A serine on a strand of the target offered its backbone to a strand of the binder, at the center of the site studied here. The target was a macro domain-containing protein from Actinomycetota, possibly a single domain of it, and the binder was a 66-residue miniprotein.

Target sequence: MKLRTVVGDLAGQPADAVVRVVPPPRRRRTPDDELGLLRAAGPQALAAFTELLALSHPAGLPAGQAVSTTAGTLPARWLLHVAAPQYDVRVDREHLLSAAYRSVLAVADALGARTLALTPIGMTQPYWPLDVATRVALTTLPNTPTRVREATLVVRTPAALDVVAAALAR

Starting binder: QSERMEQIAQLYEALKRAKEQGGNTFHFEDPNGRRIFIFAFPDKEQLEEQIEILRAYLEKYRRRRR

Computed backbone of the complex, before any changes:
Amino acid sequence: MKLRTVVGDLAGQPADAVVRVVPPPRRRRTPDDELGLLRAAGPQALAAFTELLALSHPAGLPAGQAVSTTAGTLPARWLLHVAAPQYDVRVDREHLLSAAYRSVLAVADALGARTLALTPIGMTQPYWPLDVATRVALTTLPNTPTRVREATLVVRTPAALDVVAAALAR
Amino acid sequence: QSERMEQIAQLYEALKRAKEQGGNTFHFEDPNGRRIFIFAFPDKEQLEEQIEILRAYLEKYRRRRR
């Protein structure tokens, strides 16, 4: 798999599939934290995800699981929703973060997606240390057997780009 | 809601088939045939837990209809 990185808005990034992180269920979360890319995908994608979870996961999507829906108005065919583990300095959950990537790639393979666009899981929410989120992405994505040929790592700042690009050059 | 319970029963059977086939992914077509959803589970334990959740929910629904 080829990896590339860009600074930009994930909502405008063309790909076969675009990946969003479903935050863990919490009561004290702003709507923007929970909706973000899903809001940009539009009401059809929001409805599809909401109805699917009410049917299959009424308590929310557990960490490491992924599910697909229509991408709505995004420049992608599919929106992949992945539940990421919460970072905890006391408990090593990197294996669940890696499993989340493997689940995303398994869904992408089942759909026949060849290209992905994503922000490294954990880089925005749930917030993992930038270096850890970067390392797990760059270790797991290229080492997982998949038919996905390219993943574009979309970051929001030049500082984040510098971290990811330096890690890619290694 | 008979339609919702039928969808849950179809999902339950699909997950059981995926488990028997040794896969960690499955697809589910909604009864209208317009939407296809793909799920991926990180391991068989999470798949088995989801199967049990759906089974228990269907059993509770059937008891209430009596």

All structures and effects described here were computed, and none was confirmed by experiment.

That serine was the target's Ser68. In the starting model, Ile38 and Ala40 of the binder's second strand formed backbone hydrogen bonds with the target's Ser68 and Ala66. On one side of this pairing, the binder's Phe37 and Phe39 met the target's Leu52, and the binder's two helices gathered around the target's Leu55, Ser56 and His57. On the other side lay a target helix bearing Ser103, Ala106, Val107, Ala110 and Leu111. Each round altered the parent sequence, meaning the best design up to that point.

Round 1 combined I36K and F37K in the binder's second strand and ranked far worse, so the parent sequence was kept. Ile36 had only grazed the target's Ser68, while Phe37 had rested against the target's Leu52 and Thr69. The variant could not be placed on the target with confidence. Lysine is a poor substitute for an aromatic ring on a greasy surface, but either replacement could have been responsible.

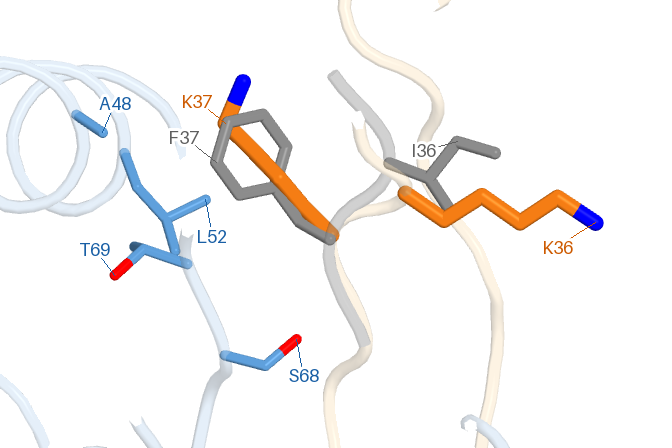
F37K and I36K near the target's Ala48, Leu52, Ser68 and Thr69, with old side chains in gray, new ones in orange and target residues in blue. Throughout, dashed lines are the polar contacts of just the one model drawn; the discussion ignores those that don't recur across predictions.

In round 2, Q50A and L54I in the binder's second helix were strongly disfavored by the calculation and were dropped. Gln50 had hydrogen-bonded to the backbone of the target's Ser56 and leaned on the target's His57, whereas Leu54 had just brushed the target's Leu55 and Ser56. No reliable complex emerged. Alanine cannot make that side-chain hydrogen bond, although this round alone could not separate the two replacements.

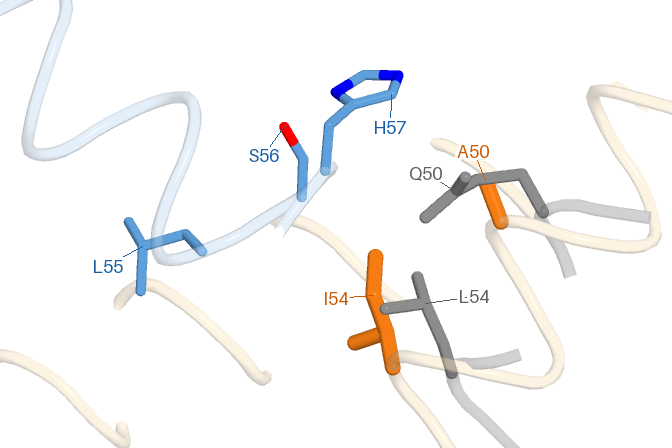
Q50A and L54I beside the target's Leu55, Ser56 and His57.

G33S, in round 3, was predicted to be helpful and entered the parent sequence. Gly33, in a binder loop, had made no consistent contact, and serine came only into marginal contact with the target's Glu51. So little contact hardly explained the gain. Serine is less flexible than glycine and may have steadied the loop.

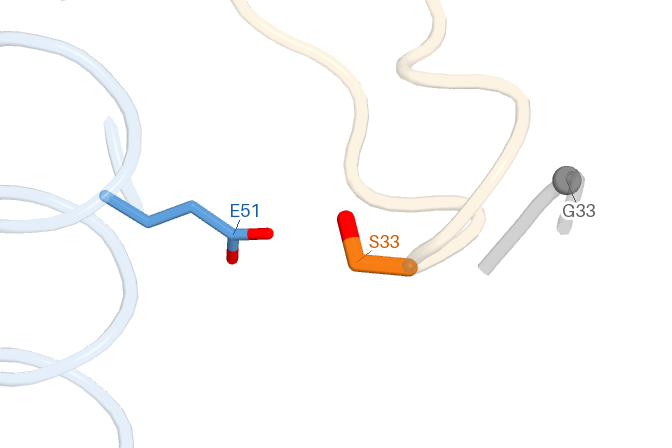
G33S near the target's Glu51, with the old binder laid onto the new pose.

With L54R in round 4, predicted affinity decreased sharply, and the replacement was discarded. The binder's Leu54 had sat at the fringe of the target's Leu55 and Ser56, and with arginine the model found no dependable binding arrangement. A long, charged side chain probably suited this position poorly, whether against the target or within the binder's own fold.

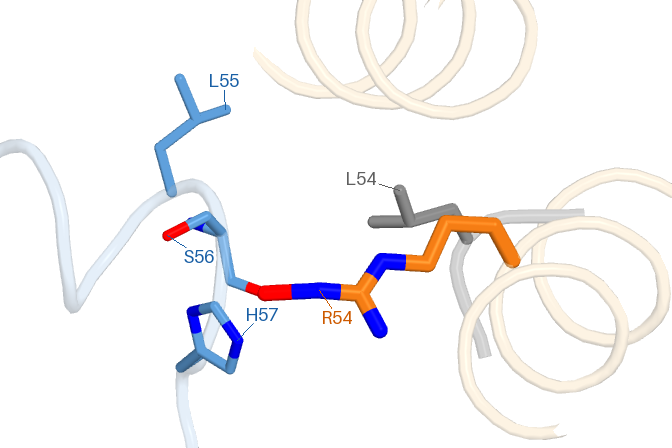
L54R beside the target's Leu55, Ser56 and His57.

Round 5 tested L54I alone, which ranked better and was adopted. Isoleucine settled against the target's Ser56, which leucine had only skimmed, although the binder's Ile8 lost its contact with the target's Leu55. Branching nearer the backbone seemed to put the same nonpolar bulk in a more useful place. The result also pointed to Q50A as the likely problem in round 2, though the parent sequence had since gained Ser33.

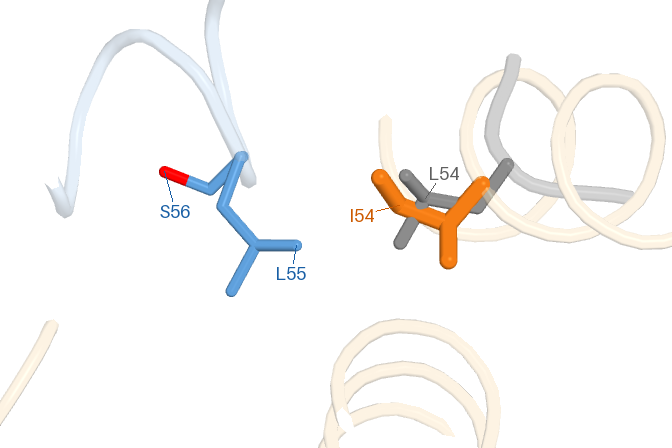
L54I next to the target's Leu55 and Ser56.

The predicted effect of F39I in round 6 was negative, and phenylalanine stayed. From the binder's second strand, Phe39 had spanned the target's Leu52, Ser56, His57 and Val67, but isoleucine reached only His57 and Val67. The binder's Ile8 regained the target's Leu55, while the binder's Pro42 left the target's Leu96 and the binder's Gln50 lost a hydrogen bond to the target's His57. Being nonpolar was apparently not enough where a broad ring had bridged the target's helix and strand.

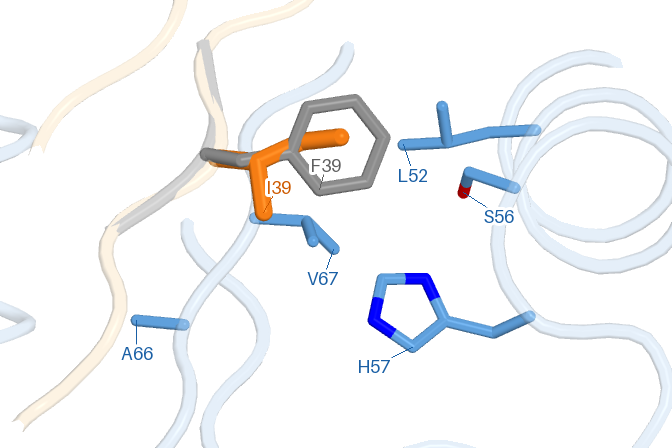
F39I among the target's Leu52, Ser56, His57, Ala66 and Val67.

Round 7 introduced R4Q, F28Y and F37R, ranked much worse and was set aside. Arg4, in the binder's first helix, had hydrogen-bonded to the backbone of the target's Ala54 and touched the target's Leu55. Phe28, in the binder's first strand, had also met that leucine, and the binder's Phe37 had covered the target's Ala48, Leu52 and Thr69. The variant's position on the target was uncertain. As in round 1, a positive charge at position 37 accompanied the loss, again with other replacements present.

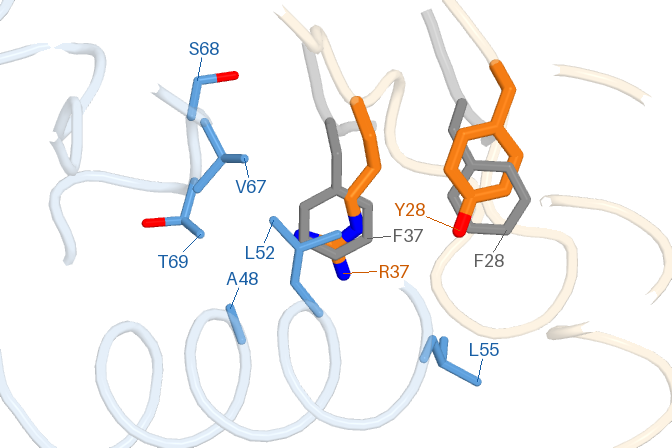
F37R and F28Y near the target's Ala48, Leu52, Leu55, Val67, Ser68 and Thr69.

A40V, in round 8, was predicted to be very harmful and was not kept. The binder's Ala40 had paired its backbone with the target's Ala66 and set its methyl group against the target's Ser103. Valine gave no trustworthy complex, which suggested that there was little spare room between the paired strands and the target's helix.

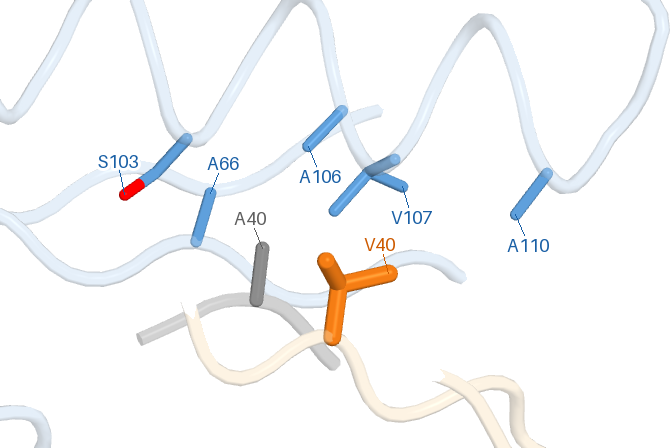
A40V among the target's Ala66, Ser103, Ala106, Val107 and Ala110.

In round 9, I8L increased predicted affinity and joined the parent sequence. Ile8, in the binder's first helix, had by then kept only a faint contact with the target's Leu55, and leucine made a full one. Leucine carries its branch farther from the backbone and is well suited to helices, and either property may have helped.

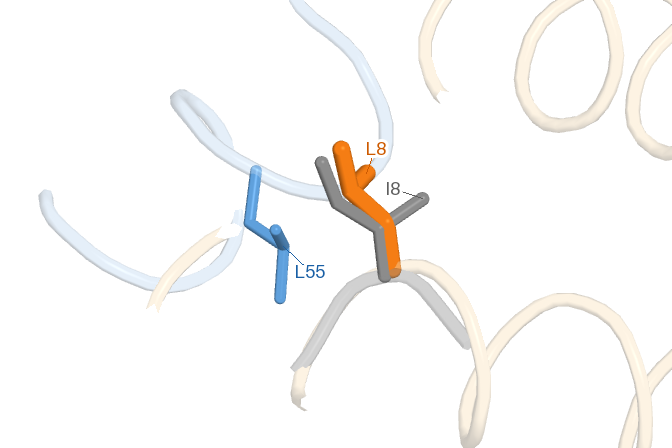
I8L next to the target's Leu55.

F28L ranked far worse in round 10, leaving the parent sequence unchanged. The binder's Phe28 had lain against the target's Leu52 and Leu55, and leucine scarcely reached either. The binder's Arg35 also lost contact with the target's Ala48. The smaller side chain probably left a gap beside the two target leucines, and it may have supported the binder's fold less well.

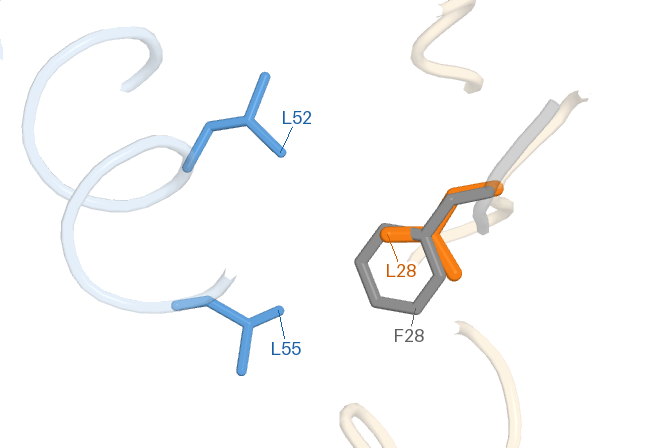
F28L facing the target's Leu52 and Leu55.

Round 11 brought Q7S, G23R and I38V, which together were favored by the calculation and carried forward. In the binder's first helix, Ser7 touched the target's Leu55 as glutamine had, and loop position 23 remained without a stable contact. The binder's Val38 kept the backbone bonds to the target's Ser68 and the contacts with Val107 and Leu111, but gave up Ala110, which the binder's His27 now met. The binder's Arg4 regained its hydrogen bond to the target's Ala54, while the binder's Leu11, Phe28 and Pro42 lost contact with the target's Leu55, Leu52 and Leu96, respectively. Valine was evidently compatible with the strand pairing, but no single replacement could be credited.

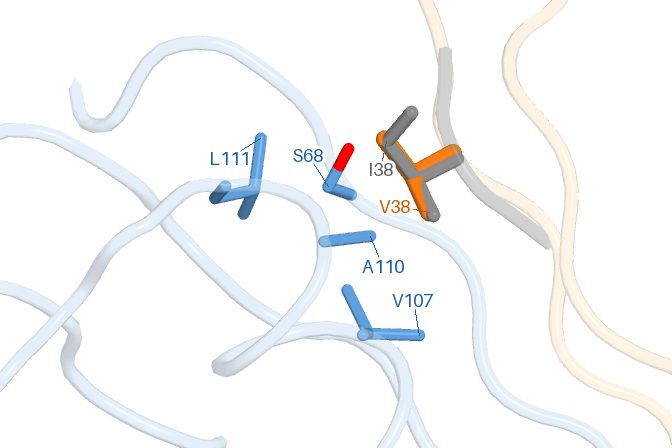
I38V beside the target's Ser68, Val107, Ala110 and Leu111.

For F28E, F37L and F39W in round 12, the predicted effect was strongly negative, and all were rejected. The binder's Glu28 lost the contact that phenylalanine had made with the target's Leu55. The binder's Leu37 abandoned the target's Ala48, Leu52 and Thr69, instead bonding to the backbone of Ser68 and touching Leu111, which suggested that the strand had shifted. The binder's Trp39 retained the target's Leu52, His57 and Val67 and added a hydrogen bond to Gln65. The binder's Ser7, Leu11 and Thr25 also lost contacts, and the damage could not be assigned to one replacement.

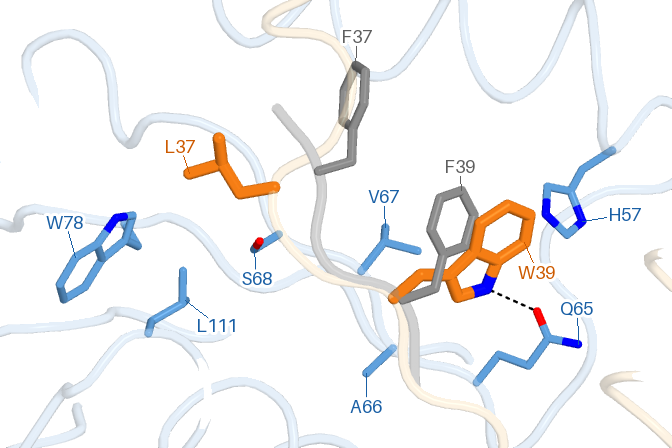
F39W and F37L near the target's His57, Gln65, Ala66, Val67, Ser68, Trp78 and Leu111.

Round 13 paired L15H with Y57L, ranked better and supplied the new parent sequence. Position 15, in the binder's first helix, had no lasting target contact before or after. In the second helix, Tyr57 had touched only the target's Pro58, whereas leucine reached Ser56 as well. The binder's Leu8, Phe37 and Ile53 gained the target's Ser56, Val67 and Pro58, respectively, while the binder's Ser7 and Phe28 left the target's Leu55 and the binder's Leu11 left Ser56. The helices seemed to have resettled, and either replacement could have contributed.

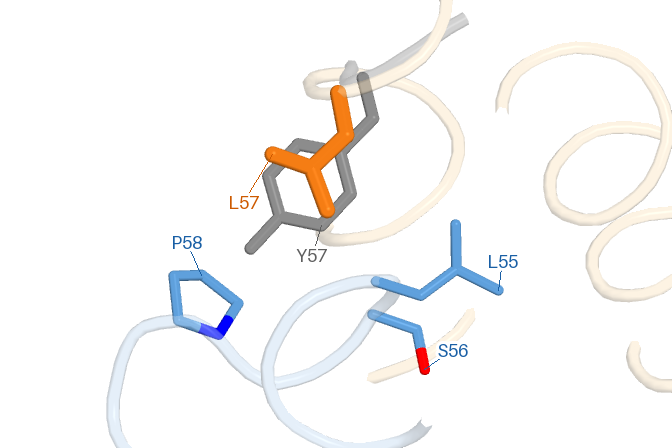
Y57L beside the target's Leu55, Ser56 and Pro58.

A40W was heavily disfavored in round 14, so alanine remained. Tryptophan preserved the backbone bond to the target's Ala66 and extended beyond Ser103 to the target's Arg102, Ala106 and Val107. The binder's Phe37 gained the target's Ala48, but the binder's Thr25 lost the target's Ala106. More contacts did not mean a better design: as with valine, the extra bulk probably interfered with a close fit.

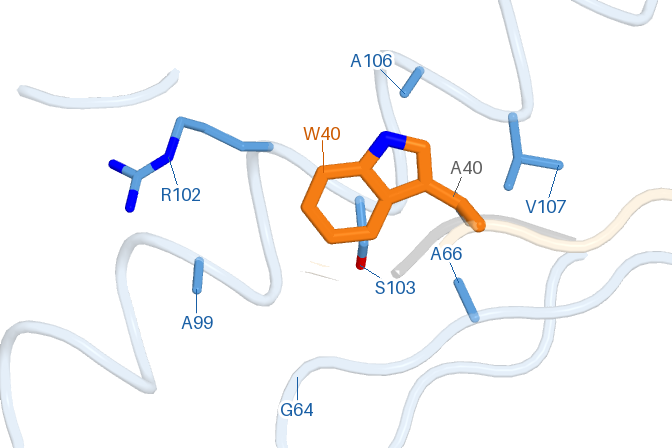
A40W near the target's Gly64, Ala66, Ala99, Arg102, Ser103, Ala106 and Val107.

L57V, in round 15, was predicted to be harmless but brought no gain, and the binder kept Leu57. Valine held on to the target's Pro58 while losing Ser56, so that second contact appeared to matter little at this position.

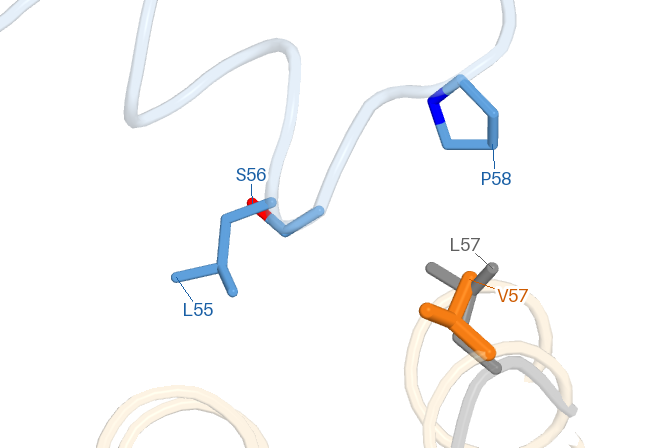
L57V beside the target's Leu55, Ser56 and Pro58.

Predicted affinity decreased with V38K in round 16, and the parent sequence stood. Lysine maintained the backbone bonds to the target's Ser68 and the contact with Leu111, but traded Val107 for Ala110. The binder's Thr25 lost the target's Ala106, while the binder's Ile54 regained the target's Ser56. This nonpolar patch probably suited a compact, strand-favoring side chain better than a flexible, charged one.

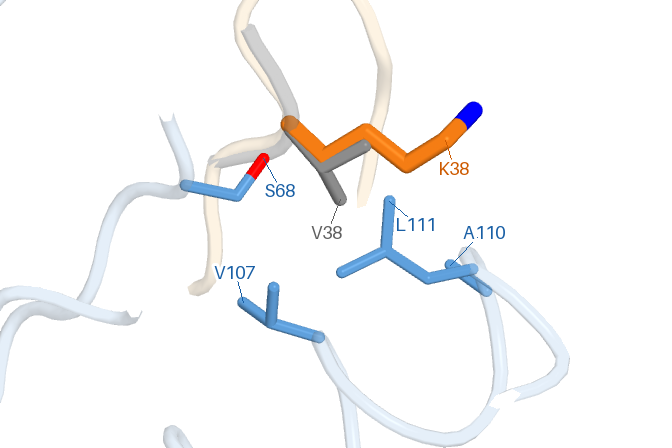
V38K beside the target's Ser68, Val107, Ala110 and Leu111.

In round 17, I36V ranked about level with the parent sequence and was not adopted. Both side chains at this binder strand position merely grazed the target's Ser68, so removing one carbon changed little at the interface.

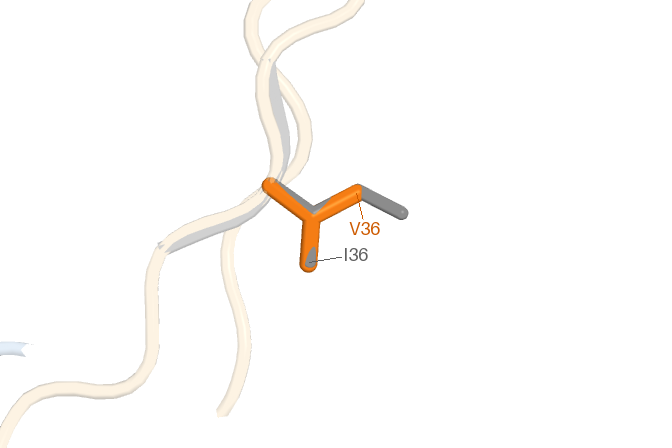
I36V, with no target residue close enough to be drawn.

Round 18 tried L8Q, which was predicted to be harmful and was dropped. The binder's Leu8 had contacted the target's Leu55 and Ser56, while glutamine kept only Leu55 and hydrogen-bonded to its backbone. The binder's Ser7 regained that leucine and the binder's Gln50 bonded to the target's His57, but the binder's Ile53 left the target's Pro58 and the binder's Asp30 came near the like-charged target residue Glu51. The new hydrogen bonds apparently did not make up for poorer nonpolar packing and possible repulsion.

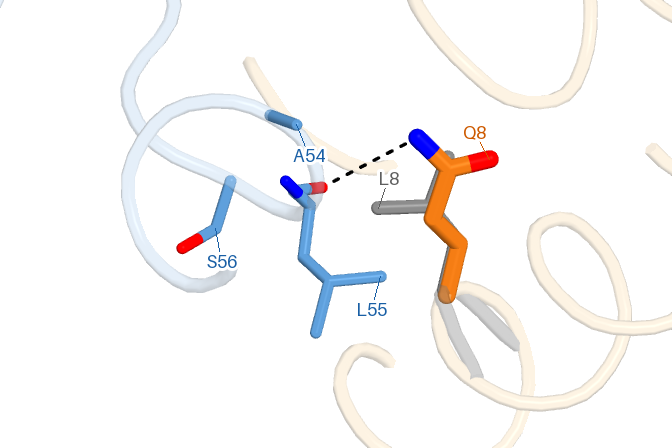
L8Q near the target's Ala54, Leu55 and Ser56.

A40L and Q46L, in round 19, ranked far worse and were discarded. The binder's Ala40 had sat against the target's Ser103, and Gln46, in the binder's second helix, had hydrogen-bonded to the target's Gln65 and the backbone of Ala63. No credible complex was obtained. Enlarging position 40 had already been costly on its own, but leucine at 46 also removed the ability to make those bonds, so both were plausible causes.

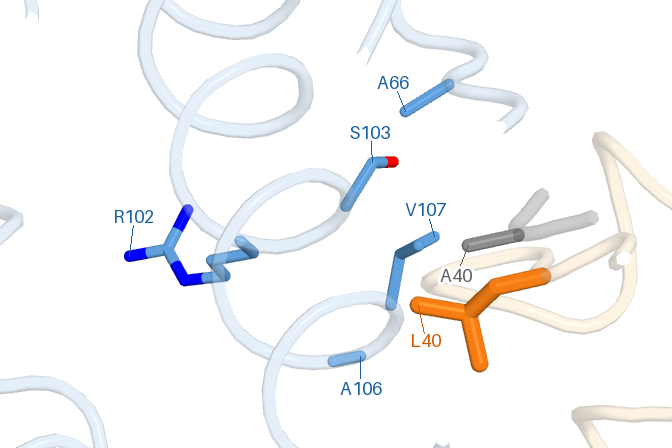
A40L near the target's Ala66, Arg102, Ser103, Ala106 and Val107.

The best design overall came from round 13 and carried Q7S, I8L, L15H, G23R, G33S, I38V, L54I and Y57L. It ranked far better than the start, and its interface was predicted with confidence.

Final binder: QSERMESLAQLYEAHKRAKEQGRNTFHFEDPNSRRIFVFAFPDKEQLEEQIEIIRALLEKYRRRRR

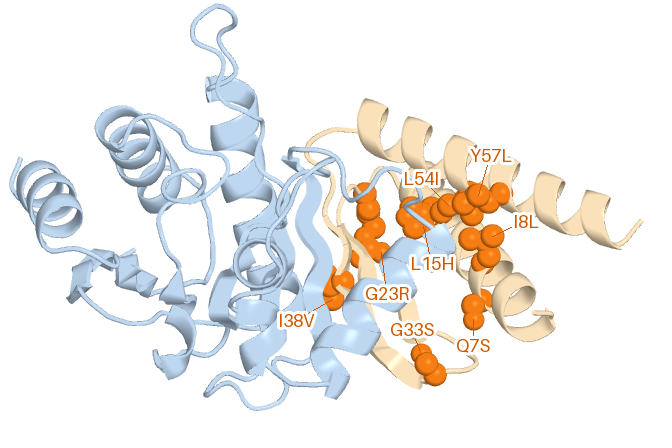
The whole final complex, with the target in pale blue, the binder in pale orange and the side chains that differ from the start as orange spheres.

The predictions favored a binder strand paired with the target's Ala66 and Ser68, with side chains sized to their surroundings. On that strand they favored alanine at 40 against the target's Ser103, a compact nonpolar residue at 38 against Val107 and Leu111, and phenylalanine at 39 over Leu52 and Val67. The binder's Phe37 covered the same area, though it was never replaced alone. Elsewhere in the binder, they favored leucine at 8 against the target's Leu55 and Ser56, leucine or valine at 57 against the target's Pro58, serine at 33, isoleucine at 54 and phenylalanine at 28, although the last three lacked firm target contacts in the final model.

Polar anchors framed this core: the binder's Arg35 formed a salt bridge with the target's Glu51, the binder's Gln46 bonded to the target's Ala63 and Gln65, and the binder's Gln50 bonded to the backbone of the target's Ser56. None was replaced in isolation, but variants lacking either glutamine fared badly. The predictions argued against added bulk at binder position 40, smaller side chains at 28 and 39, a polar residue at 8, and positive charge at 38, 54 and probably 37.